Scientist: This site on a NADAR domain-containing protein from Chamaesiphon mixes greasy and charged side chains, mostly on helices. How can a nanobody cover the former without stranding the latter away from water?

The target sequence is: MRIYFYKVNAPYGCFSNFSPHSIQMPPKTANESVSKHWATVEHYYQAHKFCGTKFEYLMTQIQAAPTPEQAAQIGRSCQECYHPDWNLRKCEIMYRAIWQKFSSHLDIQQVLLATLDAEIIEDSPVDYFWGCGTDRTGQNHLGQILMRVRADLQARNAERTVMPDG

The starting nanobody, numbered sequentially rather than by antibody convention, is: QVQLQESGGGLVQAGGSLRLSCAKSGRTYRNDPWGWFRQAPGKEREFVAAINDNLGYPNYADSVKGRFTILRDKGMNTAYLQMNSLEPEDTAVYYCAALLVLRGRNPSKTFWGQGTQVTVSS

Backbone model:
């Protein structure tokens, strides 16, 4: 069984990085002890392109962006400004954000868990890395991360379940 | 401390193939992202390929997609870069890189190997 998602207002829209499900994330450095608020996964993902570079002022602008669309615009505005290792880092950054989103918002956690073992696919018409692209031949890394978070949540929840002797 | 050692570089004719290896030792986490970068003379180091076992799928630079394959032997702590259809433009020092991901305090740190030379003659 396959589940396609894309737009926030459509079925499974809560799987979109643009969904309005805020996350509290650990500090990015050992010198920071306070968790930081991010309005969406998209804000977090886009900001971390610049973490550890001289362009960290863009992280602040992205975090303050009023919409995920504006966060994405800023995040795409200077590819030459990205951390040189960004392509090694980006999937791990995305996984951390999506884990926090689905572990802290119980309503959408249940939506994700209810998909059981279905294949989850971001039906993006343009993104061949994160989604399936126009012809649905893309790599679907976002769907893969969602399925991995689903599996990790299933494992965590099984360990927490205690049934009384009856 | 992560330690990375590359091997398998050398001289090859255009159209040929090489397989690079990277051995990882020291303190590691099984799911850390792992990959390859390269640096040609007079150019900046550029991304080639990466794999993250948590996600299961490799990621490639456009310039090598379809020609290069990254593989990981989890039992041997070894990653490979299979390079086919080599072109003179692929001539570079190839570096293995691993991202050590530390939960909680979070800085992730990239560790680099010493590099192995690949030379593609026309």
């Amino acid at each position: 069984m396959r589940i396609y998602f894309y737009k926030v207002n459509a079925p499974y829209g809560c799987f979109s990085n643009f969904s309005p499900h805020s996350i509290q994330m650990p500090p990015k450095t050992a010198n920071e002890s306070v968790s930081k608020h991010w309005a969406t996964v998209e804000h977090y993902y886009q900001a971390h392109k610049f973490c550890g570079t001289k362009f960290e002022y863009l992280m602040t602008q992205i975090q303050a962006a009023p919409t995920p669309e504006q966060a994405a615009q800023i995040g795409r505005s200077c590819q030459e400004c990205y951390h040189p290792d960004w392509n090694l880092r980006k999937c791990e950054i995305m996984y951390r954000a999506i884990w926090q989103k689905f572990s802290s918002h119980l309503d959408i956690q249940q939506v994700l868990l209810a998909t059981l073992d279905a294949e989850i696919i971001e039906d993006s018409p343009v993104d061949y890395f994160w989604g399936c692209g126009t012809d649905r031949t893309g790599q679907n890394h976002l769907g893969q991360i969602l399925m991995r978070v689903r599996a990790d949540l299933q494992a965590r929840n099984a360990e927490r379940t205690v049934m009384p002797d009856g | 401390q992560v330690q990375l050692q590359e091997s398998g570089g050398g001289l090859v004719q255009a159209g040929g193939s090489l397989r690079l290896s990277c051995a990882k030792s020291g303190r590691t986490y099984r799911n850390d992202p792992w990959g390859w970068f390269r640096q040609a003379p007079g150019k900046e180091r550029e991304f080639v390929a990466a794999i993250n076992d948590n996600l299961g799928y490799p990621n490639y630079a456009d310039s090598v997609k379809g020609r290069f394959t990254i593989l990981r032997d989890k039992g041997m702590n070894t990653a490979y870069l299979q390079m086919n259809s080599l072109e003179p433009e692929d001539t570079a020092v190839y570096y293995c890189a691993a991202l050590l991901v530390l939960r909680g305090r979070n800085p992730s740190k990239t560790f680099w190997g010493q590099g192995t030379q690949v030379t593609v003659s026309s």

Colleague: Every structure and outcome here is a computed prediction, with no binding measured. Initially, the binder's Pro33, Phe37 and Leu99 gather around target Leu88, while hydrogen bonds reach target Asp85, Asn87, Arg89, Arg96 and Arg148.

Scientist: Does a variant with leucine in place of Pro33 in CDR1 and tyrosine in place of Asn106 in CDR3 bind more tightly than the start?

Colleague: No, far less tightly, by prediction. Pro33 rests on target Leu88 and Asn106 hydrogen-bonds to target Arg96. Larger side chains may crowd these spots, but the variant has no reliable pose to confirm that.

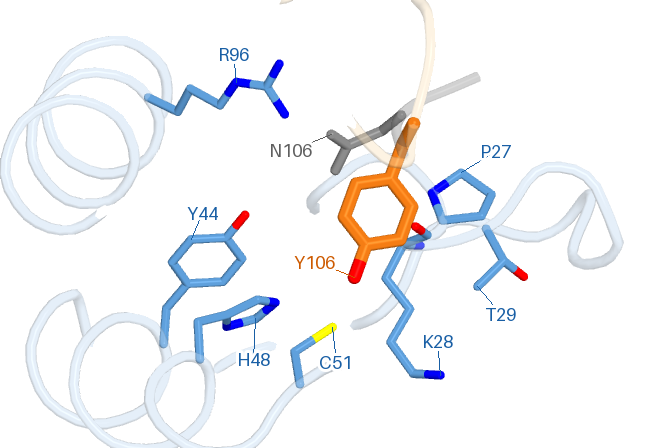
Tyrosine in place of Asn106, overlaid on the earlier pose near target Tyr44, His48 and Arg96, with the old side chain gray, the new orange and target residues blue. Here and below, any dashes link polar atoms that lie close in one sampled model; the description keeps to bonds found in a majority of the models.

Scientist: Do tyrosine in place of Asp53 in CDR2 and phenylalanine in place of Leu99 in CDR3 strengthen the hold?

Colleague: No, predicted binding stays roughly where it was. Position 53 goes from grazing target Arg148 to a backbone hydrogen bond with it, and Phe99 covers target Leu88 and Arg89 as leucine does. Neither mutation is kept.

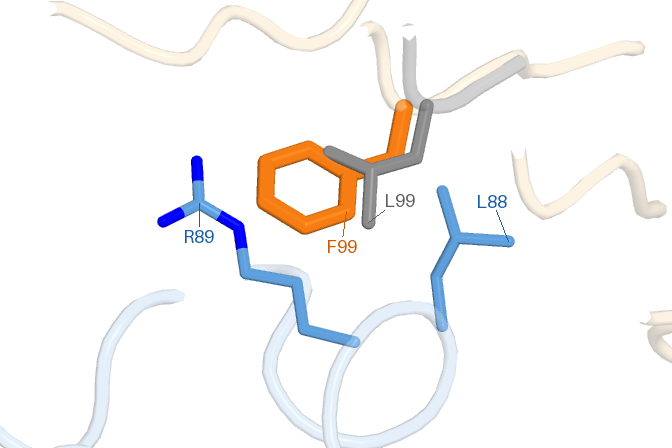
Phenylalanine in place of Leu99, with target Leu88 and Arg89.

Scientist: With arginine in place of Pro33 and aspartate in place of Ser108 in CDR3, would binding suffer?

Colleague: Yes, severely in the model, which finds no dependable pose. Ser108 only brushes target Arg89, whereas Pro33 meets target Leu88, where a charge may be unwelcome.

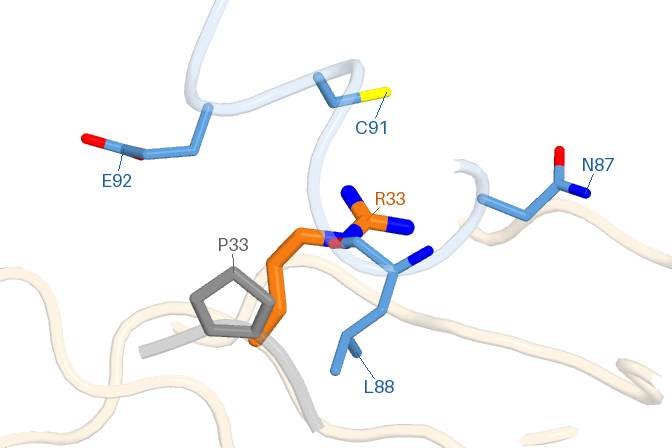
Arginine in place of Pro33, with target Asn87, Leu88, Cys91 and Glu92.

Scientist: How would isoleucine in place of Ala50 and arginine in place of Pro58, both in CDR2, change engagement?

Colleague: They greatly weaken predicted engagement. Ala50 skims target Asn87 and Leu88, and Pro58 skims target Gln139 and His141. Room may be limited, though the variant's placement is too uncertain to tell.

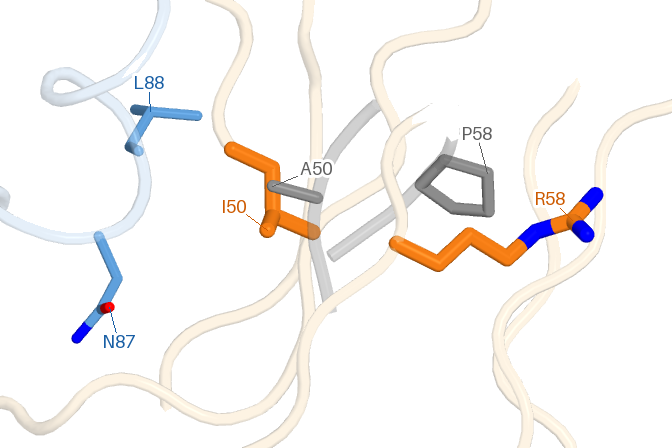
Isoleucine in place of Ala50 and arginine in place of Pro58, with target Asn87 and Leu88.

Scientist: With glutamate in place of Ser108 and valine in place of Thr110 in CDR3, do we lose affinity?

Colleague: Yes, computed affinity falls sharply, with no clear pose. Thr110 hydrogen-bonds to target Asp85 and Arg89, and valine lacks its hydroxyl. That is a plausible cost, but the glutamate could contribute.

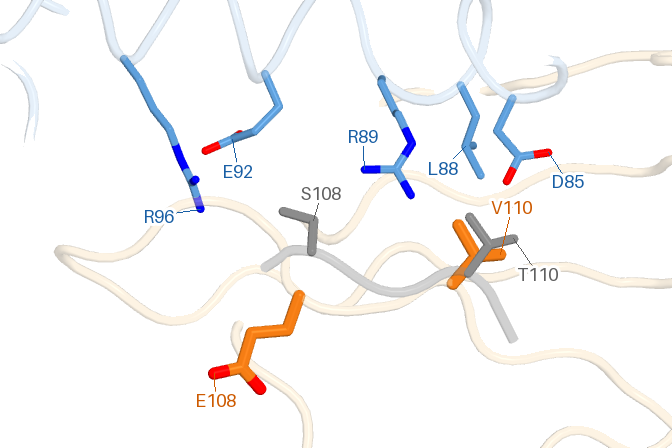
Valine in place of Thr110 and glutamate in place of Ser108, with target Asp85, Leu88 and Arg89.

Scientist: Would phenylalanine in place of Asp53, with valine in place of Ala97 in CDR3, beat the start?

Colleague: Probably not; it is predicted to fall short. Asp53 and Ala97 hardly reach target Arg148 and Leu88, respectively, and without a trustworthy new pose the contacts don't explain the loss.

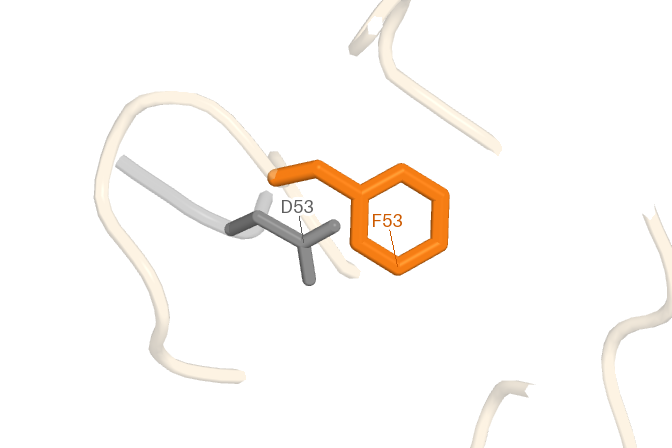
Phenylalanine in place of Asp53, with no target residue near enough to draw.

Scientist: Does a variant with isoleucine in place of Tyr57 in CDR2 and phenylalanine in place of Arg105 in CDR3 bind more tightly?

Colleague: Yes, more tightly in the prediction, becoming the best design so far. Ile57 keeps tyrosine's contacts with target His141 and Gln144 and adds Gln139. Arg105 merely grazes target Pro27 and Ala30, while Phe105 lies against Pro26. Nonpolar packing may help at either position.

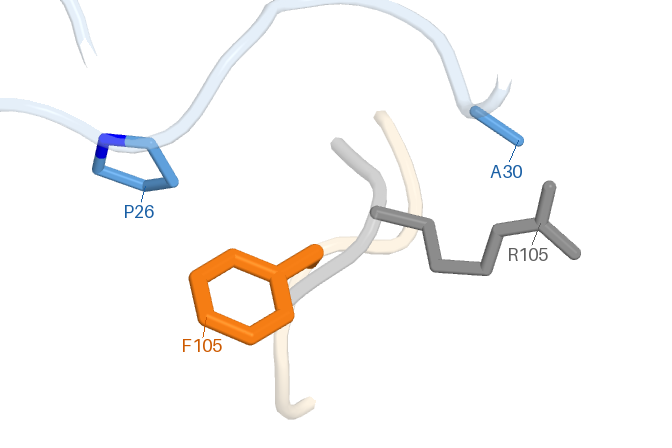
Phenylalanine in place of Arg105, with target Pro26 and Ala30.

Scientist: Do tyrosine in place of Asp32 and threonine in place of Pro33, both in CDR1, strengthen that design's hold?

Colleague: Yes, they strengthen modelled binding, and both carry forward. Position 32 makes no steady contact either way, and Thr33 still meets target Leu88. Elsewhere, binder Pro58 gains a backbone hydrogen bond to target His141 and binder Pro107 reaches target Glu92, while binder Thr110 loses its bond to target Arg89. The benefit may be indirect.

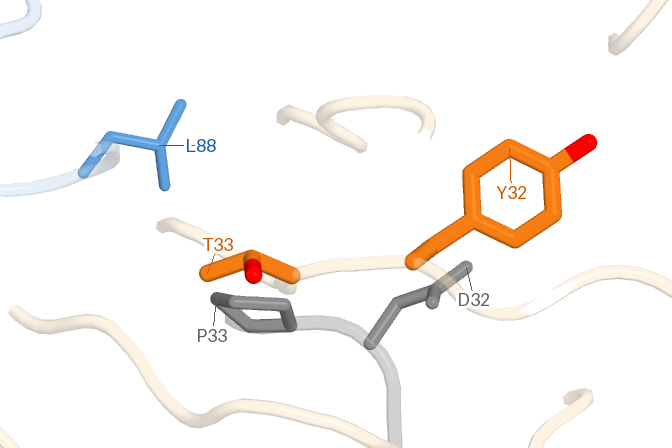
Threonine in place of Pro33 and tyrosine in place of Asp32, with target Leu88.

Scientist: With glutamine in place of Asn106 and valine in place of Thr110, would binding suffer?

Colleague: Yes, predicted binding suffers badly. By now Asn106 hydrogen-bonds to target Tyr44 and His48; the longer glutamine loses those bonds and just skims Glu92 and Arg96. Val110 leans on target Leu88, which threonine only brushes, but the pose shifts and binder Leu55 leaves target Cys91 and Tyr95.

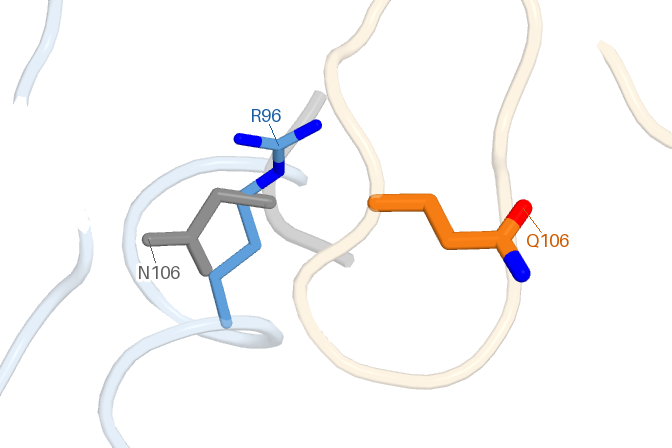
Glutamine in place of Asn106 near target Arg96, with the earlier binder overlaid on the new pose.

Scientist: How would isoleucine in place of Thr33 and threonine in place of Pro58 change engagement?

Colleague: They strengthen computed engagement, and both stay. Ile33 retains target Leu88 and adds Glu92, which also gains a hydrogen bond from binder Asn52. Binder Ser108 gains a backbone bond to target Arg89. These gains may outweigh position 58 losing its backbone bond to target His141.

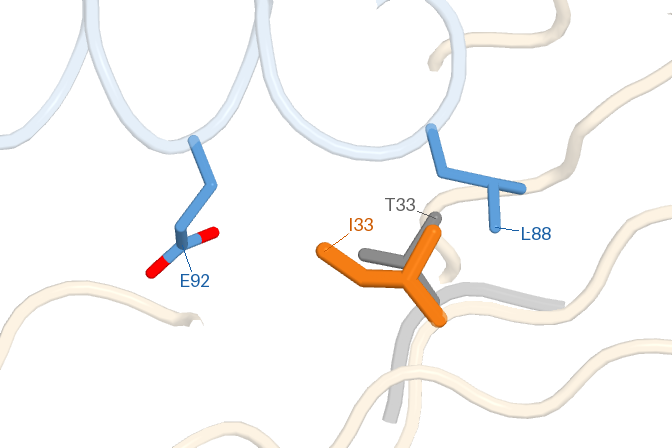
Isoleucine in place of Thr33, with target Leu88 and Glu92.

Scientist: With valine in place of Leu99 and leucine in place of Phe105, do we lose affinity?

Colleague: Yes, expected affinity falls. Val99 keeps target Leu88 but loses Arg89. Phe105 now covers target Thr29 and Ala30 and has a backbone bond to Arg96, whereas leucine scarcely reaches Arg96. Both replacements may be too small.

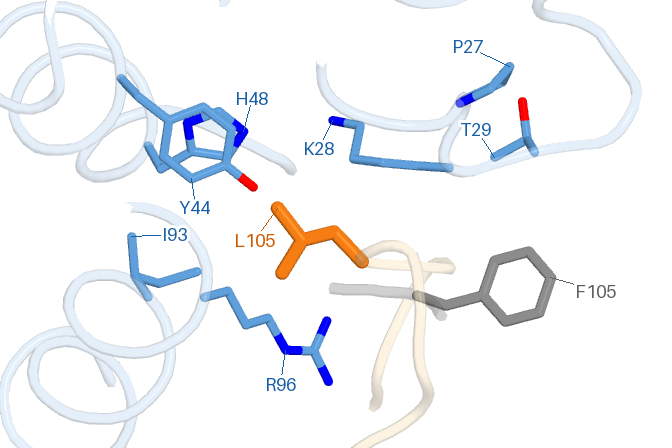
Leucine in place of Phe105, with target Thr29, Tyr44, His48 and Arg96.

Scientist: Would aspartate in place of Gly35 in CDR1, with isoleucine in place of Leu99, beat the best design so far?

Colleague: Probably not; it falls far short in the model, with no convincing pose. Gly35 sits at the edge of target Leu88, which Leu99 covers. A buried charge or altered branching could disturb that patch.

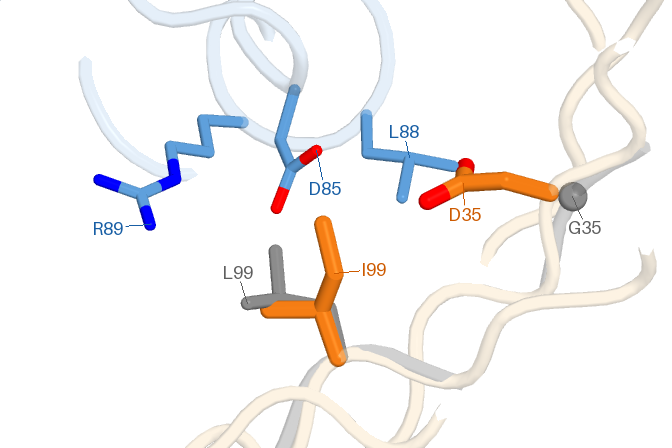
Isoleucine in place of Leu99 and aspartate in place of Gly35, overlaid on the earlier pose near target Asp85, Leu88 and Arg89.

Scientist: Does a variant with histidine in place of Arg103 and threonine in place of Ser108, both in CDR3, bind more tightly?

Colleague: No, about as tightly, by prediction, and neither is retained. Position 103 has no lasting contact either way. Thr108 preserves the backbone bond to target Arg89, apparently tolerating the added methyl group.

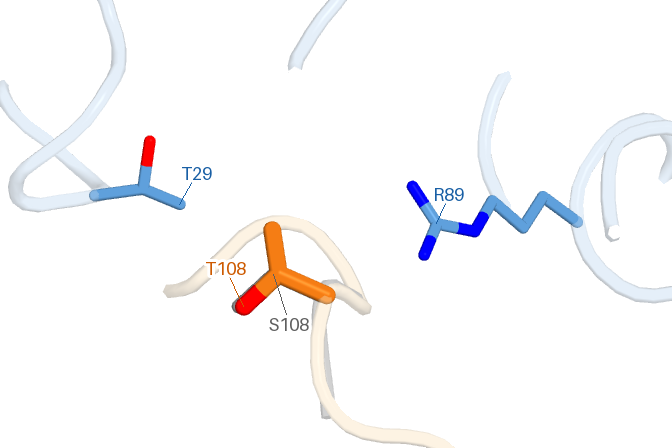
Threonine in place of Ser108, with target Thr29 and Arg89.

Scientist: Do isoleucine in place of Leu99 and alanine in place of Thr110 strengthen the hold?

Colleague: No, modelled binding gets much weaker. The binder shifts, taking position 99 from target Leu88 and Arg89 to Leu58, Ser77 and Cys78. Position 110 trades its hydrogen bond to target Asp85 for a backbone bond to Glu80. The original pair may help anchor the pose.

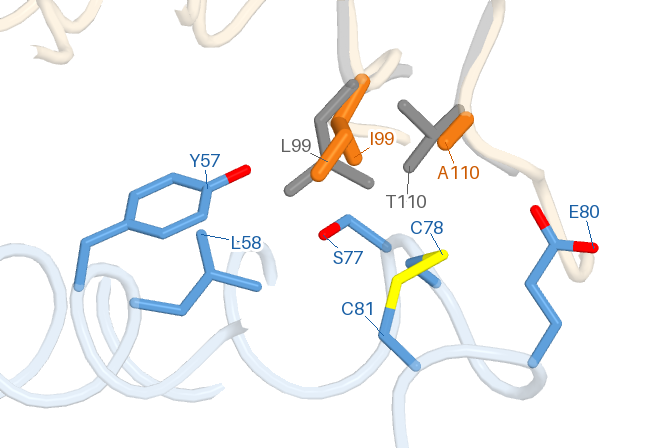
Isoleucine in place of Leu99 and alanine in place of Thr110 near target Leu58, Ser77, Cys78 and Glu80, with the earlier binder overlaid on the new pose.

Scientist: With leucine in place of Asn59 in CDR2 and serine in place of Asn106, would binding suffer?

Colleague: Yes, it is predicted to suffer. Leu59 still touches target Phe129 but cannot make asparagine's hydrogen bond to the Asn87 backbone. Ser106 keeps the bond to target Tyr44 but loses His48 and the packing against Ile93. New contacts elsewhere apparently don't compensate.

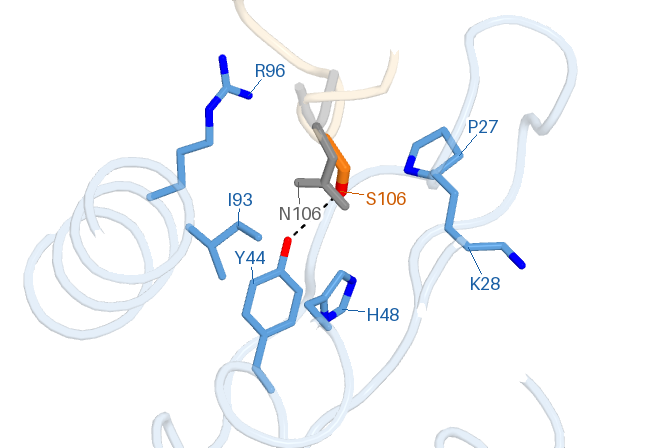
Serine in place of Asn106, with target Lys28, Tyr44, His48 and Ile93.

Scientist: How would proline in place of Ile33 and aspartate in place of Asn52 in CDR2 change engagement?

Colleague: They weaken predicted engagement drastically, leaving no credible pose. Ile33 contacts target Leu88 and Glu92, and Asn52 hydrogen-bonds to that glutamate. Aspartate would probably repel it, though restoring proline may also cost packing.

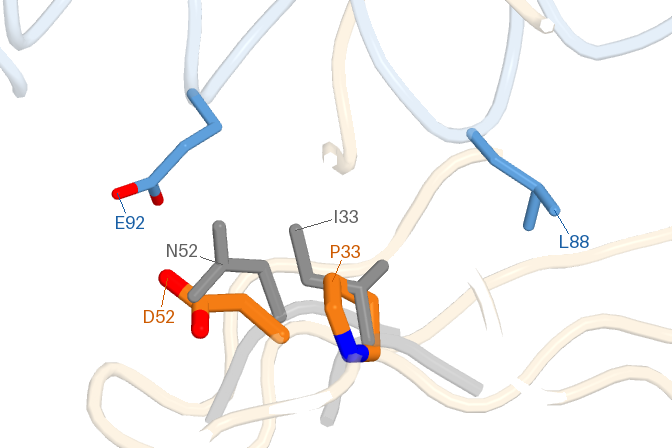
Proline in place of Ile33 and aspartate in place of Asn52, overlaid on the earlier pose near target Leu88 and Glu92.

Scientist: Which design is best overall?

Colleague: The one carrying Tyr32, Ile33, Ile57, Thr58 and Phe105, predicted to bind far better than the start, with a confidently modelled interface.

Its sequence is: QVQLQESGGGLVQAGGSLRLSCAKSGRTYRNYIWGWFRQAPGKEREFVAAINDNLGITNYADSVKGRFTILRDKGMNTAYLQMNSLEPEDTAVYYCAALLVLRGFNPSKTFWGQGTQVTVSS

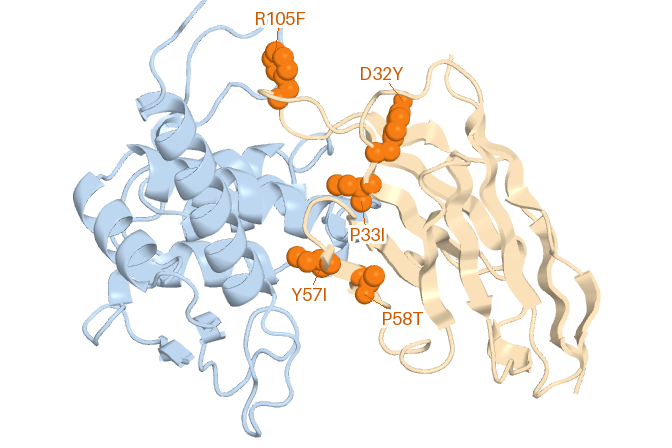
The final complex, with the target pale blue, the binder pale orange and side chains differing from the start as orange spheres.

Scientist: What does this target want from a binder?

Colleague: The mutations come in pairs, so individual roles are inferred. The predictions favor nonpolar cover for target Leu88 from binder Ile33, Phe37, Ala50 and Leu99, with phenylalanine apparently tolerated at 99. They also favor aliphatic side chains at binder 55 and 57 against target Cys91, and an aromatic ring at 105 by target Thr29 and Ala30.

Around that packing, they favor neutral hydrogen-bonding partners: binder Asn52 for target Glu92, Asn54 for Arg148, Asn59 for the Asn87 backbone, Asn106 for Tyr44 and His48, and Thr110 for Asp85. They disfavor variants that put charge beside target Leu88, acids at binder 52 or 108, or valine or isoleucine at 99, and those that resize Asn106 or remove the hydroxyl of Thr110.